The starting design is an antibody Fv that sits mainly on a loop, and the helix leading into it, of an Lrp/AsnC family transcriptional regulator from Halobacteriales. All structures and binding outcomes here are computed predictions, not laboratory measurements.

Target sequence: MVRAFIMTRVETGHAEGVLAEVSGFERVTEAKVVAGDFDLVVEAEGEEVYDVLHSASNAIRGLTHVVDTKTYVCLE

Starting design: VH: EVKLVESGGGLVKPGGSLKLSCAASGFAFAYFRMSWVRQTADKRLEWVASISTEGKTYYSGSVKGRFTISRDIARNILYLQMSSLRSEDTAMYYCARAKGAKGGLDYWGQGTLVTVSA VL: DVVVTQTPLSLPVSLGDQASISCRSSQSLLSSSGYNYLEWYLQKPGQSPKLLIYKASNRDSGVPDRFSGSGSGTDFTLKISRVEAEDLGVYYCFQSYSDVQTFGGGTKLEIK

Backbone model:
Amino acid sequence: MVRAFIMTRVETGHAEGVLAEVSGFERVTEAKVVAGDFDLVVEAEGEEVYDVLHSASNAIRGLTHVVDTKTYVCLE
Amino acid sequence: EVKLVESGGGLVKPGGSLKLSCAASGFAFAYFRMSWVRQTADKRLEWVASISTEGKTYYSGSVKGRFTISRDIARNILYLQMSSLRSEDTAMYYCARAKGAKGGLDYWGQGTLVTVSA
Amino acid sequence: DVVVTQTPLSLPVSLGDQASISCRSSQSLLSSSGYNYLEWYLQKPGQSPKLLIYKASNRDSGVPDRFSGSGSGTDFTLKISRVEAEDLGVYYCFQSYSDVQTFGGGTKLEIK
Repeated sequence: MVRAFIMTRVETGHAEGVLAEVSGFERVTEAKVVAGDFDLVVEAEGEEVYDVLHSASNAIRGLTHVVDTKTYVCLE
Repeated sequence: EVKLVESGGGLVKPGGSLKLSCAASGFAFAYFRMSWVRQTADKRLEWVASISTEGKTYYSGSVKGRFTISRDIARNILYLQMSSLRSEDTAMYYCARAKGAKGGLDYWGQGTLVTVSA
Repeated sequence: DVVVTQTPLSLPVSLGDQASISCRSSQSLLSSSGYNYLEWYLQKPGQSPKLLIYKASNRDSGVPDRFSGSGSGTDFTLKISRVEAEDLGVYYCFQSYSDVQTFGGGTKLEIK
């Protein structure tokens, strides 16, 4: 099981809408609106690194109001 | 706004084939795990098959080797190709969307009836 | 395959009663991440099943707070604190832990 955290920047006013969309994705286990340099923290899991990168990180980056993402794959 | 509409059910003889379709709308179809679930006349529910976001497929033991789940991402259609049909495959077939990483099925279609009878 | 067993098969109640339905799994449904992959569904007459509870204890959107799920590992319970007429139907538990997923046999909630 591979885990990752995906920090997500969202266009102003769109954090709740993006949260709702992301929370249903297969590889997303948790998502929260946060304060700071990013607007969402998204937790993801998969059998392989590819699952997380393809089906969570890239999927989120492709959403209409998402400006940027940074993905941190967990080593432990 | 999430909508799932099954089609393709009907009457078929044992040993025959049938392909079910599920038209999906109102959500990012490519990024959700999708499932087929069937309900027999005695109201028992049986999970039949699932397809992951990455295209991996999973089957119940009762249908493995005879049924194929697939999808057309561009058209937002989920399929179930059924072959070597048996009388015990007679059921209402539902298309369902999985919630999150594993399979809480939060939206279901209205179902399409498959009858396998000589 | 993981077997999930529901009890009772039929549960007659009066409106306003508390109702309790049990689901027991042949294997633990608790993941290494701490999630119990057990769901509850209600199917009202003439309708498709609807998700009530996911990950053992989380209500799906729009589900009244009189529904609560509890349990961990192998033993799970759905409770309805005050049964209303719209709660009548067949309840199913479902394990989504395994690659091969399975439903319980169903519990019919009906008026005495």

Binder residues carry H: for the heavy chain or L: for the light chain, and target residues have no prefix. Numbering runs sequentially along each chain rather than following an antibody scheme.

The interface centres on Glu26, which forms a salt bridge with H:Arg33 and hydrogen bonds with H:Thr53, while its backbone pairs with those of H:Tyr31 and H:Ala101. Nearby, H:Tyr31 and H:Phe32 rest against Phe25, H:Gly100 bonds to the backbone of Gly24, and H:Glu54 forms a salt bridge with Arg27. The light chain reaches Glu45 through L:Ser33. Each trial modifies the best design so far, called the incumbent.

Evaluate H:Thr53Asn + H:Lys56Phe. In CDR-H2, the threonine hydrogen-bonds to Glu26 and leans on Ser55, while the lysine only grazes Glu47. Better binder, worse binder, or equivalent?

Result: A worse binder is predicted, so the starting design stays. H:Asn53 touches Glu26 and keeps its backbone bond to it, but the side-chain hydrogen bond and the Ser55 contact disappear. H:Phe56 finds no steady partner, and H:Glu54 loses contact with Tyr50 and Asp51. New light-chain interactions with Glu30 and Glu43 apparently do not compensate, though neither substitution can be blamed separately.

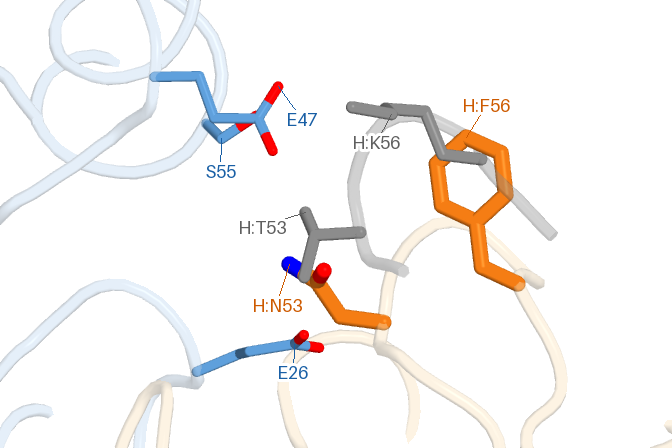
H:Thr53Asn + H:Lys56Phe near Glu26, Glu47 and Ser55, with old side chains in gray, new ones in orange and target residues in blue. Here and below, any dashes link polar atoms that lie close in one sampled model; the description keeps to bonds found in a majority of the models.

Consider H:Ser52Arg, at a CDR-H2 serine that just brushes Glu26 and Arg27. Does it raise, lower, or preserve binding?

Result: It lowers predicted binding and is dropped. The complex cannot be modelled with confidence, so the new contacts are unknown. A long, positive side chain may be difficult to fit beside Arg27.

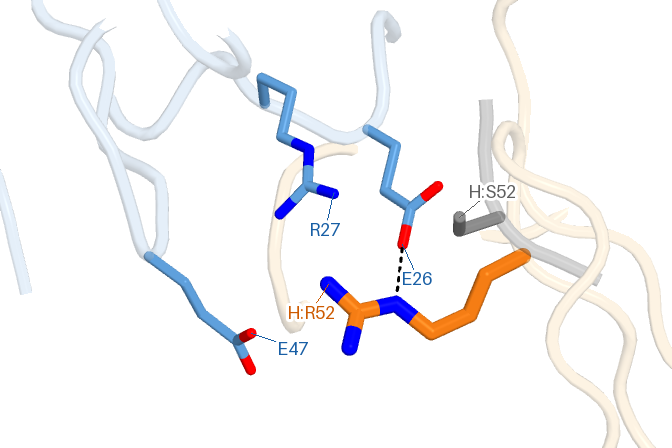
H:Ser52Arg with Glu26, Arg27 and Glu47.

Is this binder improved by H:Arg33Tyr, which replaces the CDR-H1 arginine that lies against Glu26 and forms a salt bridge with it?

Result: It appears not; predicted binding worsens, and the incumbent stands. No reliable placement emerges. Tyrosine cannot form the salt bridge, and its rigid ring may fit less easily than a flexible chain.

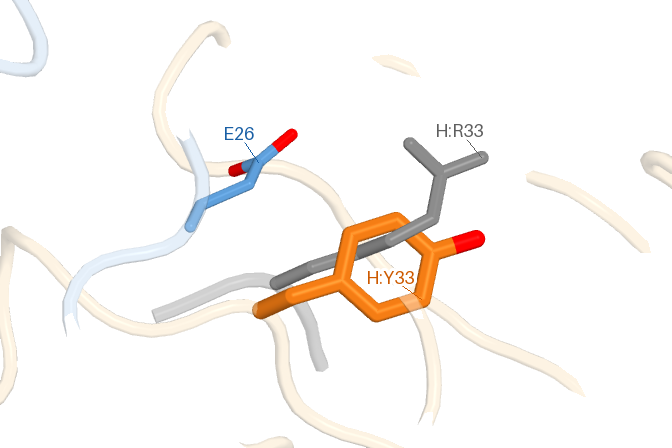
H:Arg33Tyr beside Glu26.

H:Tyr31 in CDR-H1 touches Phe25 and Ala59 and bonds backbone to backbone with Glu26. Is H:Tyr31Leu worth making?

Result: Probably not; binding is predicted to fall, so tyrosine stays. The modelled arrangement is too uncertain to interpret, but leucine plausibly covers this hydrophobic patch less well than a broad aromatic ring.

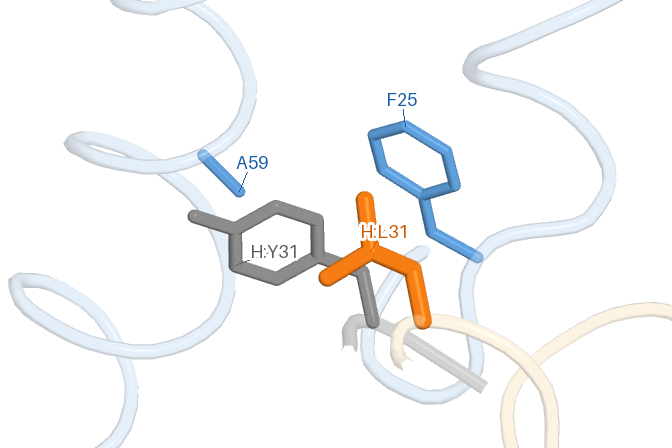
H:Tyr31Leu with Phe25 and Ala59.

Assess H:Lys99His, at a CDR-H3 lysine that scarcely reaches Gly24. Does it damage binding?

Result: It doesn't; predicted binding improves greatly, making this the incumbent. H:His99 settles against Ser23 and Gly24 and hydrogen-bonds to the Ser23 backbone. H:Ala101 also meets Ser23, trading its backbone bond with Glu26 for one there. Helix ends often expose carbonyl oxygens, and a compact ring that can donate a hydrogen bond seems well suited to this one.

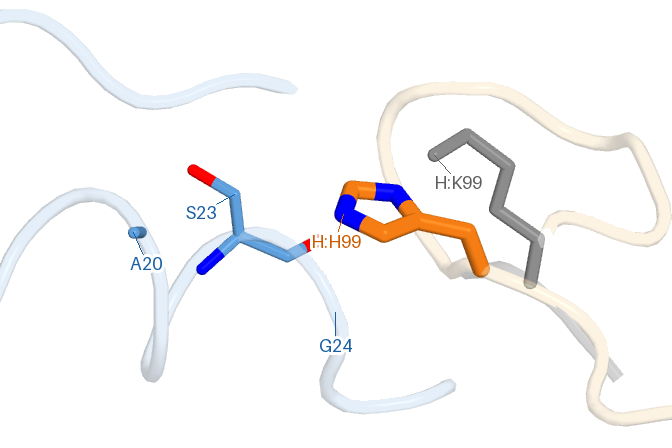
H:Lys99His with Ala20, Ser23 and Gly24.

Evaluate H:Ser52Asp + H:Gly100Leu. The serine lies at the fringe of Glu26 and Arg27, and the CDR-H3 glycine shares a backbone hydrogen bond with Gly24. Better binder, worse binder, or equivalent?

Result: A far worse binder is predicted, and both substitutions are discarded. There is no dependable structure to inspect. Aspartate might repel Glu26, and leucine might crowd the close approach of the backbones, but this trial cannot separate those effects.

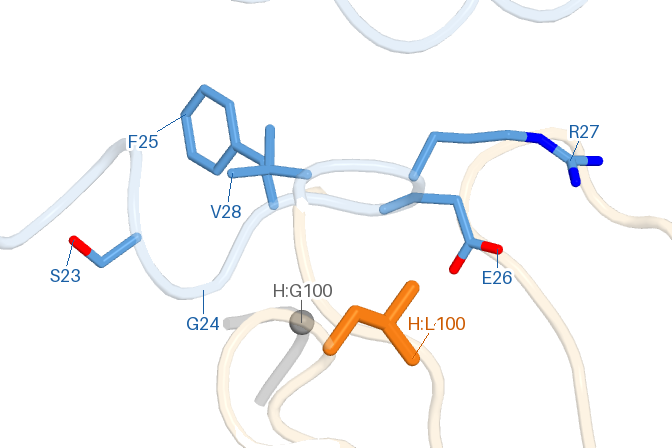
H:Gly100Leu beside the target stretch from Ser23 to Val28.

Consider H:Arg33Lys + L:Ser33Arg. The heavy-chain arginine touches Glu26 and pairs with its charge, while the CDR-L1 serine hydrogen-bonds to Glu45. Does the pair raise, lower, or preserve binding?

Result: It raises predicted binding, and both substitutions join the incumbent. H:Lys33 still touches Glu26 but lacks the salt bridge. L:Arg33 forms salt bridges with Glu43 and Glu45, although it also lies against the similarly charged Arg3. Among other shifts, H:Ala28 meets Phe25, L:Tyr35 bonds to Glu30, and H:His99 loses its bond to Ser23. Matching the acidic strand with a positive charge is a plausible source of the gain, but neither substitution is tested alone.

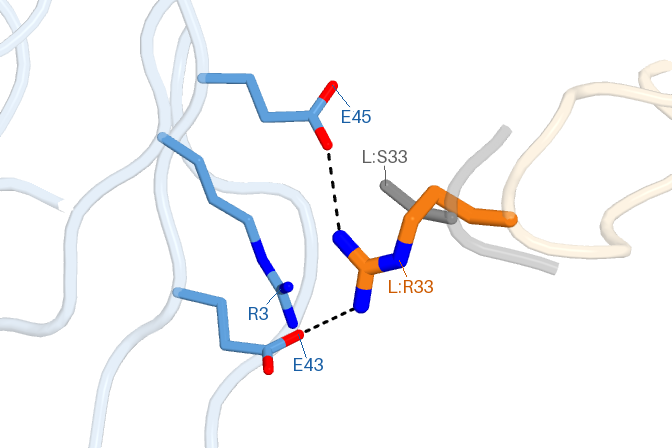
L:Ser33Arg with Arg3, Glu43 and Glu45.

Is this binder improved by H:Tyr31Val + H:Phe32Leu? In CDR-H1, the tyrosine covers Phe25 and Ala59, and the phenylalanine covers Gly24 and Phe25.

Result: It appears not; predicted binding worsens sharply, and both rings stay. H:Leu32 keeps the same partners. H:Val31 retains Phe25 and the backbone bond to Glu26 but no longer reaches Ala59. That suggests valine is too short, although the paired change leaves the cause open.

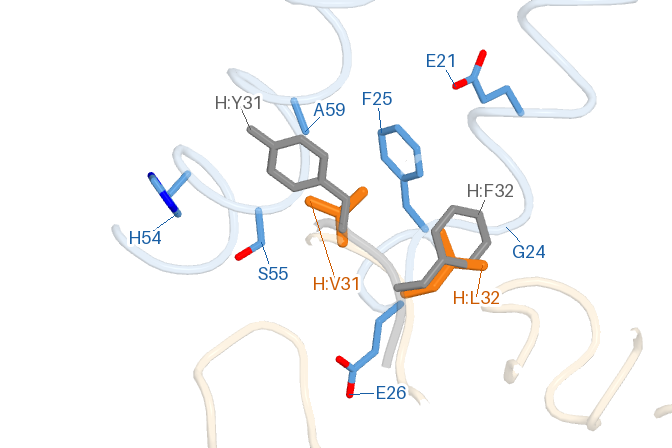
H:Tyr31Val + H:Phe32Leu with Gly24, Phe25, Glu26 and Ala59.

In the incumbent's CDR-H3, H:Ala101 touches Ser23 and makes backbone hydrogen bonds with Ser23 and Val28. Is H:Ala101Val worth making?

Result: Probably, yes. A gain in binding is predicted, and valine is carried forward. It preserves alanine's interactions and adds packing against Val28, Thr29 and Glu30, while H:His99 regains its bond to Ser23. The branched side chain likely fills space where the target loop becomes a strand, without disturbing the backbone pairing.

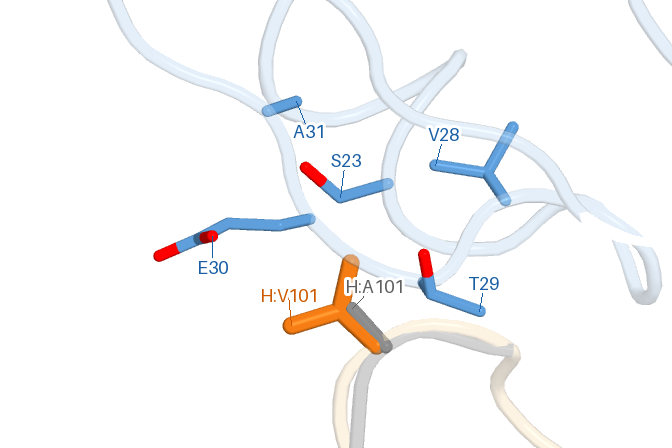
H:Ala101Val with Ser23, Val28, Thr29 and Glu30.

Assess H:Ser52Glu, where the serine has only glancing contact with Glu26 and Arg27. Does it damage binding?

Result: It does; predicted binding suffers, and serine remains. H:Glu52 gains a salt bridge with Arg27 but presses its negative charge close to Glu26. Its neighbours lose ground too: H:Thr53 leaves Ser55, H:Glu54 stops packing against Asp51, and H:Lys56 loses the salt bridge it makes with Glu47 in the incumbent. Repulsion and a disturbed CDR-H2 probably outweigh the new attraction.

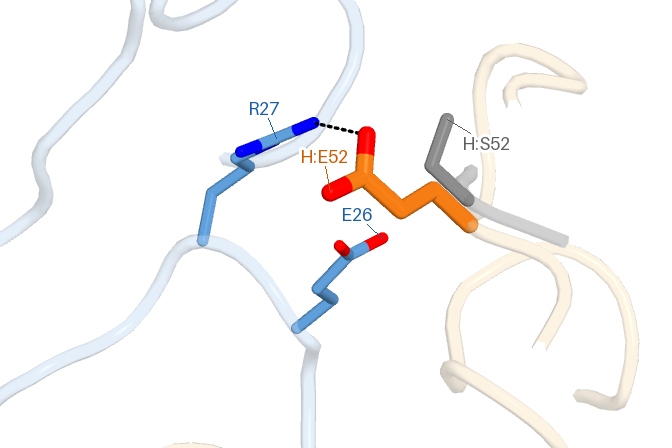
H:Ser52Glu with Glu26 and Arg27.

Evaluate L:Arg33Lys, at the arginine that bridges to Glu43 and Glu45 while lying against Arg3. Better binder, worse binder, or equivalent?

Result: Roughly equivalent in the prediction, so the incumbent keeps arginine. L:Lys33 holds the same salt bridges and avoids Arg3, and H:Tyr31 picks up contact with Ser55. Positive charge seems to matter more here than which side chain supplies it.

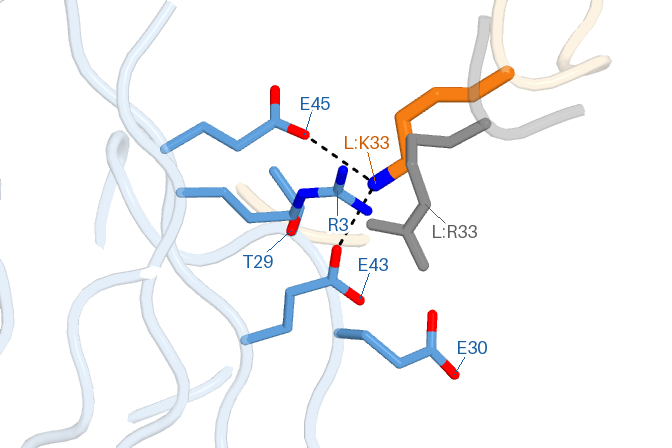
L:Arg33Lys with Arg3, Glu43 and Glu45.

Consider H:Gly100Val + L:Arg33Lys. The glycine bonds to the Gly24 backbone, and the arginine pairs with Glu43 and Glu45. Does the combination raise, lower, or preserve binding?

Result: It lowers predicted binding greatly and is rejected. No trustworthy complex is obtained. Because the lysine alone makes little difference, H:Gly100Val is the likely cause. This position may need glycine's small size or its unusual backbone freedom, which would also fit the trial containing H:Gly100Leu.

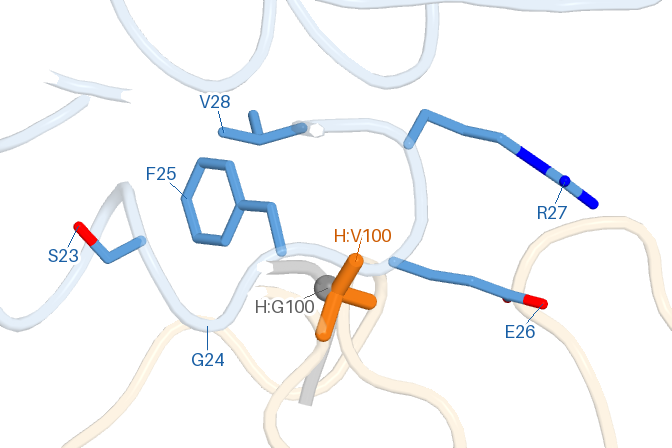
H:Gly100Val beside the target stretch from Ser23 to Val28.

Is this binder improved by H:His99Tyr, given that the histidine rests on Ser23 and Gly24 and hydrogen-bonds to the Ser23 backbone?

Result: It appears not; predicted binding is far worse, and histidine stays. Tyrosine touches the same residues without the hydrogen bond. H:Val101 also loses its backbone bonds to Ser23 and Val28 and pairs with Glu26 instead. The larger ring seems to shift CDR-H3 along the target, recalling the pairing seen with the original H:Lys99.

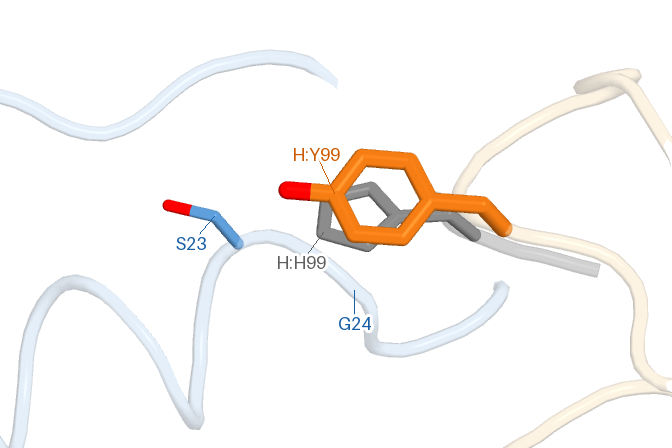
H:His99Tyr with Ser23 and Gly24.

H:Lys33 lies against Glu26, and H:Ser52 skims Glu26 and Arg27. Is H:Lys33Tyr + H:Ser52Tyr worth making?

Result: Probably not; binding is predicted to fall steeply, and neither is kept. H:Tyr52 presses on Glu26, while H:Tyr33 hardly reaches it. H:Thr53 and H:Glu54 both lose Ser55, and the latter also loses its packing against Asp51. The added bulk may lift CDR-H2 off that helix, though each ring's share is unknown.

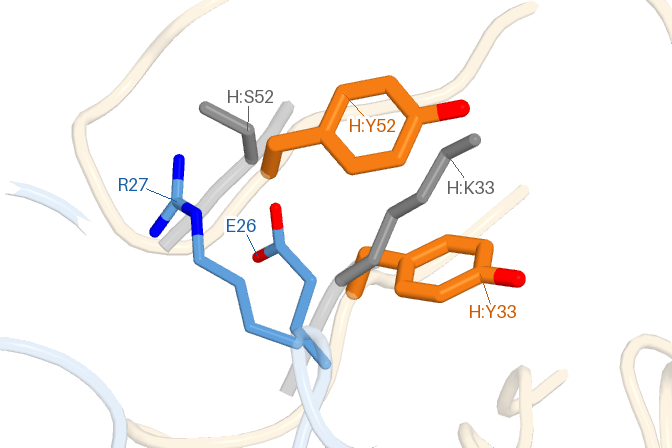
H:Lys33Tyr + H:Ser52Tyr with Glu26 and Arg27.

Assess H:Glu54Tyr. This CDR-H2 glutamate forms a salt bridge with Arg27 and a hydrogen bond with Ser55, while sitting close to the negative Glu26 and Asp51. Does the substitution damage binding?

Result: It does; predicted binding suffers badly, so glutamate is retained. Tyrosine merely rests against Arg27, and the contacts of H:Thr53 with Ser55 and H:Lys56 with Glu47 are lost. The glutamate's polar interactions appear to be worth more than any relief from the neighbouring acids.

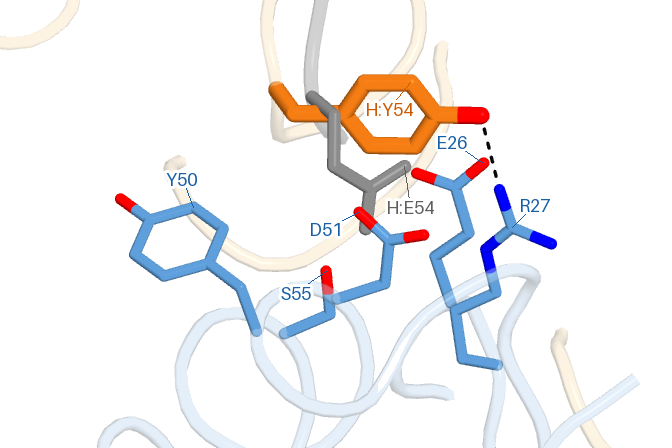
H:Glu54Tyr with Glu26, Arg27, Tyr50, Asp51 and Ser55.

Evaluate H:Phe32Leu, at the CDR-H1 ring that lies over Gly24 and Phe25. Better binder, worse binder, or equivalent?

Result: Predicted binding is about equivalent, and the incumbent is unchanged. Leucine touches the same residues, so hydrophobic bulk appears sufficient without aromaticity. This points to H:Tyr31Val as the main cause of the earlier paired loss, although that trial comes before H:Ala101Val is added.

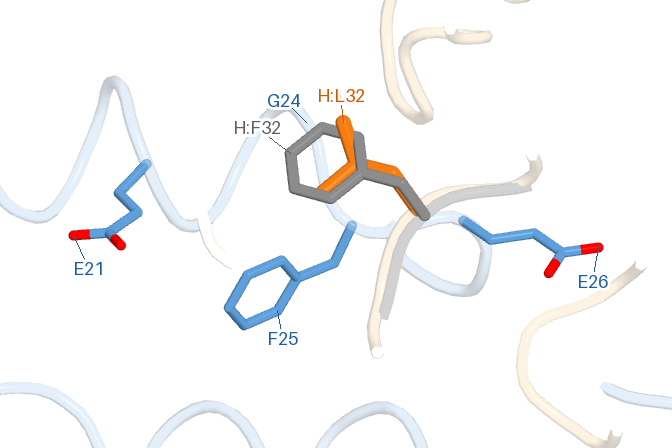
H:Phe32Leu with Glu21, Gly24, Phe25 and Glu26.

The best design overall carries H:Arg33Lys + H:Lys99His + H:Ala101Val + L:Ser33Arg. It is predicted to bind far better than the starting design, and its interface is modelled with confidence.

Final design: VH: EVKLVESGGGLVKPGGSLKLSCAASGFAFAYFKMSWVRQTADKRLEWVASISTEGKTYYSGSVKGRFTISRDIARNILYLQMSSLRSEDTAMYYCARAHGVKGGLDYWGQGTLVTVSA VL: DVVVTQTPLSLPVSLGDQASISCRSSQSLLSSRGYNYLEWYLQKPGQSPKLLIYKASNRDSGVPDRFSGSGSGTDFTLKISRVEAEDLGVYYCFQSYSDVQTFGGGTKLEIK

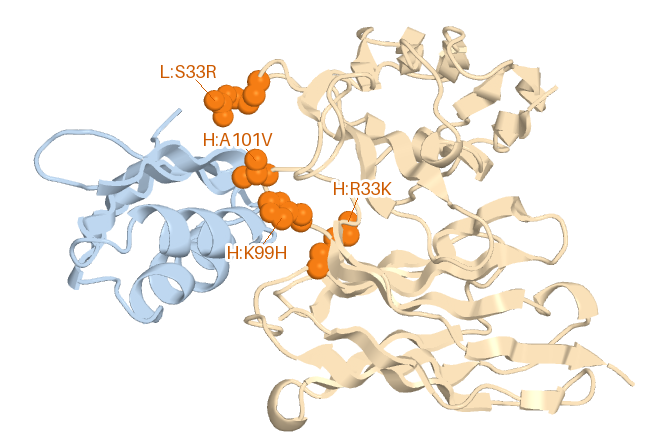
The whole final complex, with the target in pale blue, the binder in pale orange and the side chains that differ from the start as orange spheres.

The predictions favor a binder whose CDR-H3 follows the target backbone closely from Ser23 to Glu30. That means histidine at H:99 to hydrogen-bond at the helix end, glycine at H:100 to approach Gly24, and a small branched hydrophobe, valine, at H:101. In CDR-H1, they favor tyrosine at H:31 to span Phe25 and Ala59, whereas H:32 accepts phenylalanine or leucine.

Around this core, the favored side chains are polar: a small serine at H:52, threonine at H:53 to bond with Glu26, and glutamate at H:54 for Arg27 and Ser55. Flexible positive residues suit H:33, beside Glu26, and L:33, where arginine or lysine can meet Glu43 and Glu45.

The predictions argue against larger or charged residues at H:52, bulk at H:100, smaller aliphatic residues at H:31, and tyrosine at H:33, H:54 or H:99. Added contact seems most useful when it leaves CDR-H3 paired with Ser23 and Val28 and keeps CDR-H2 in touch with Ser55.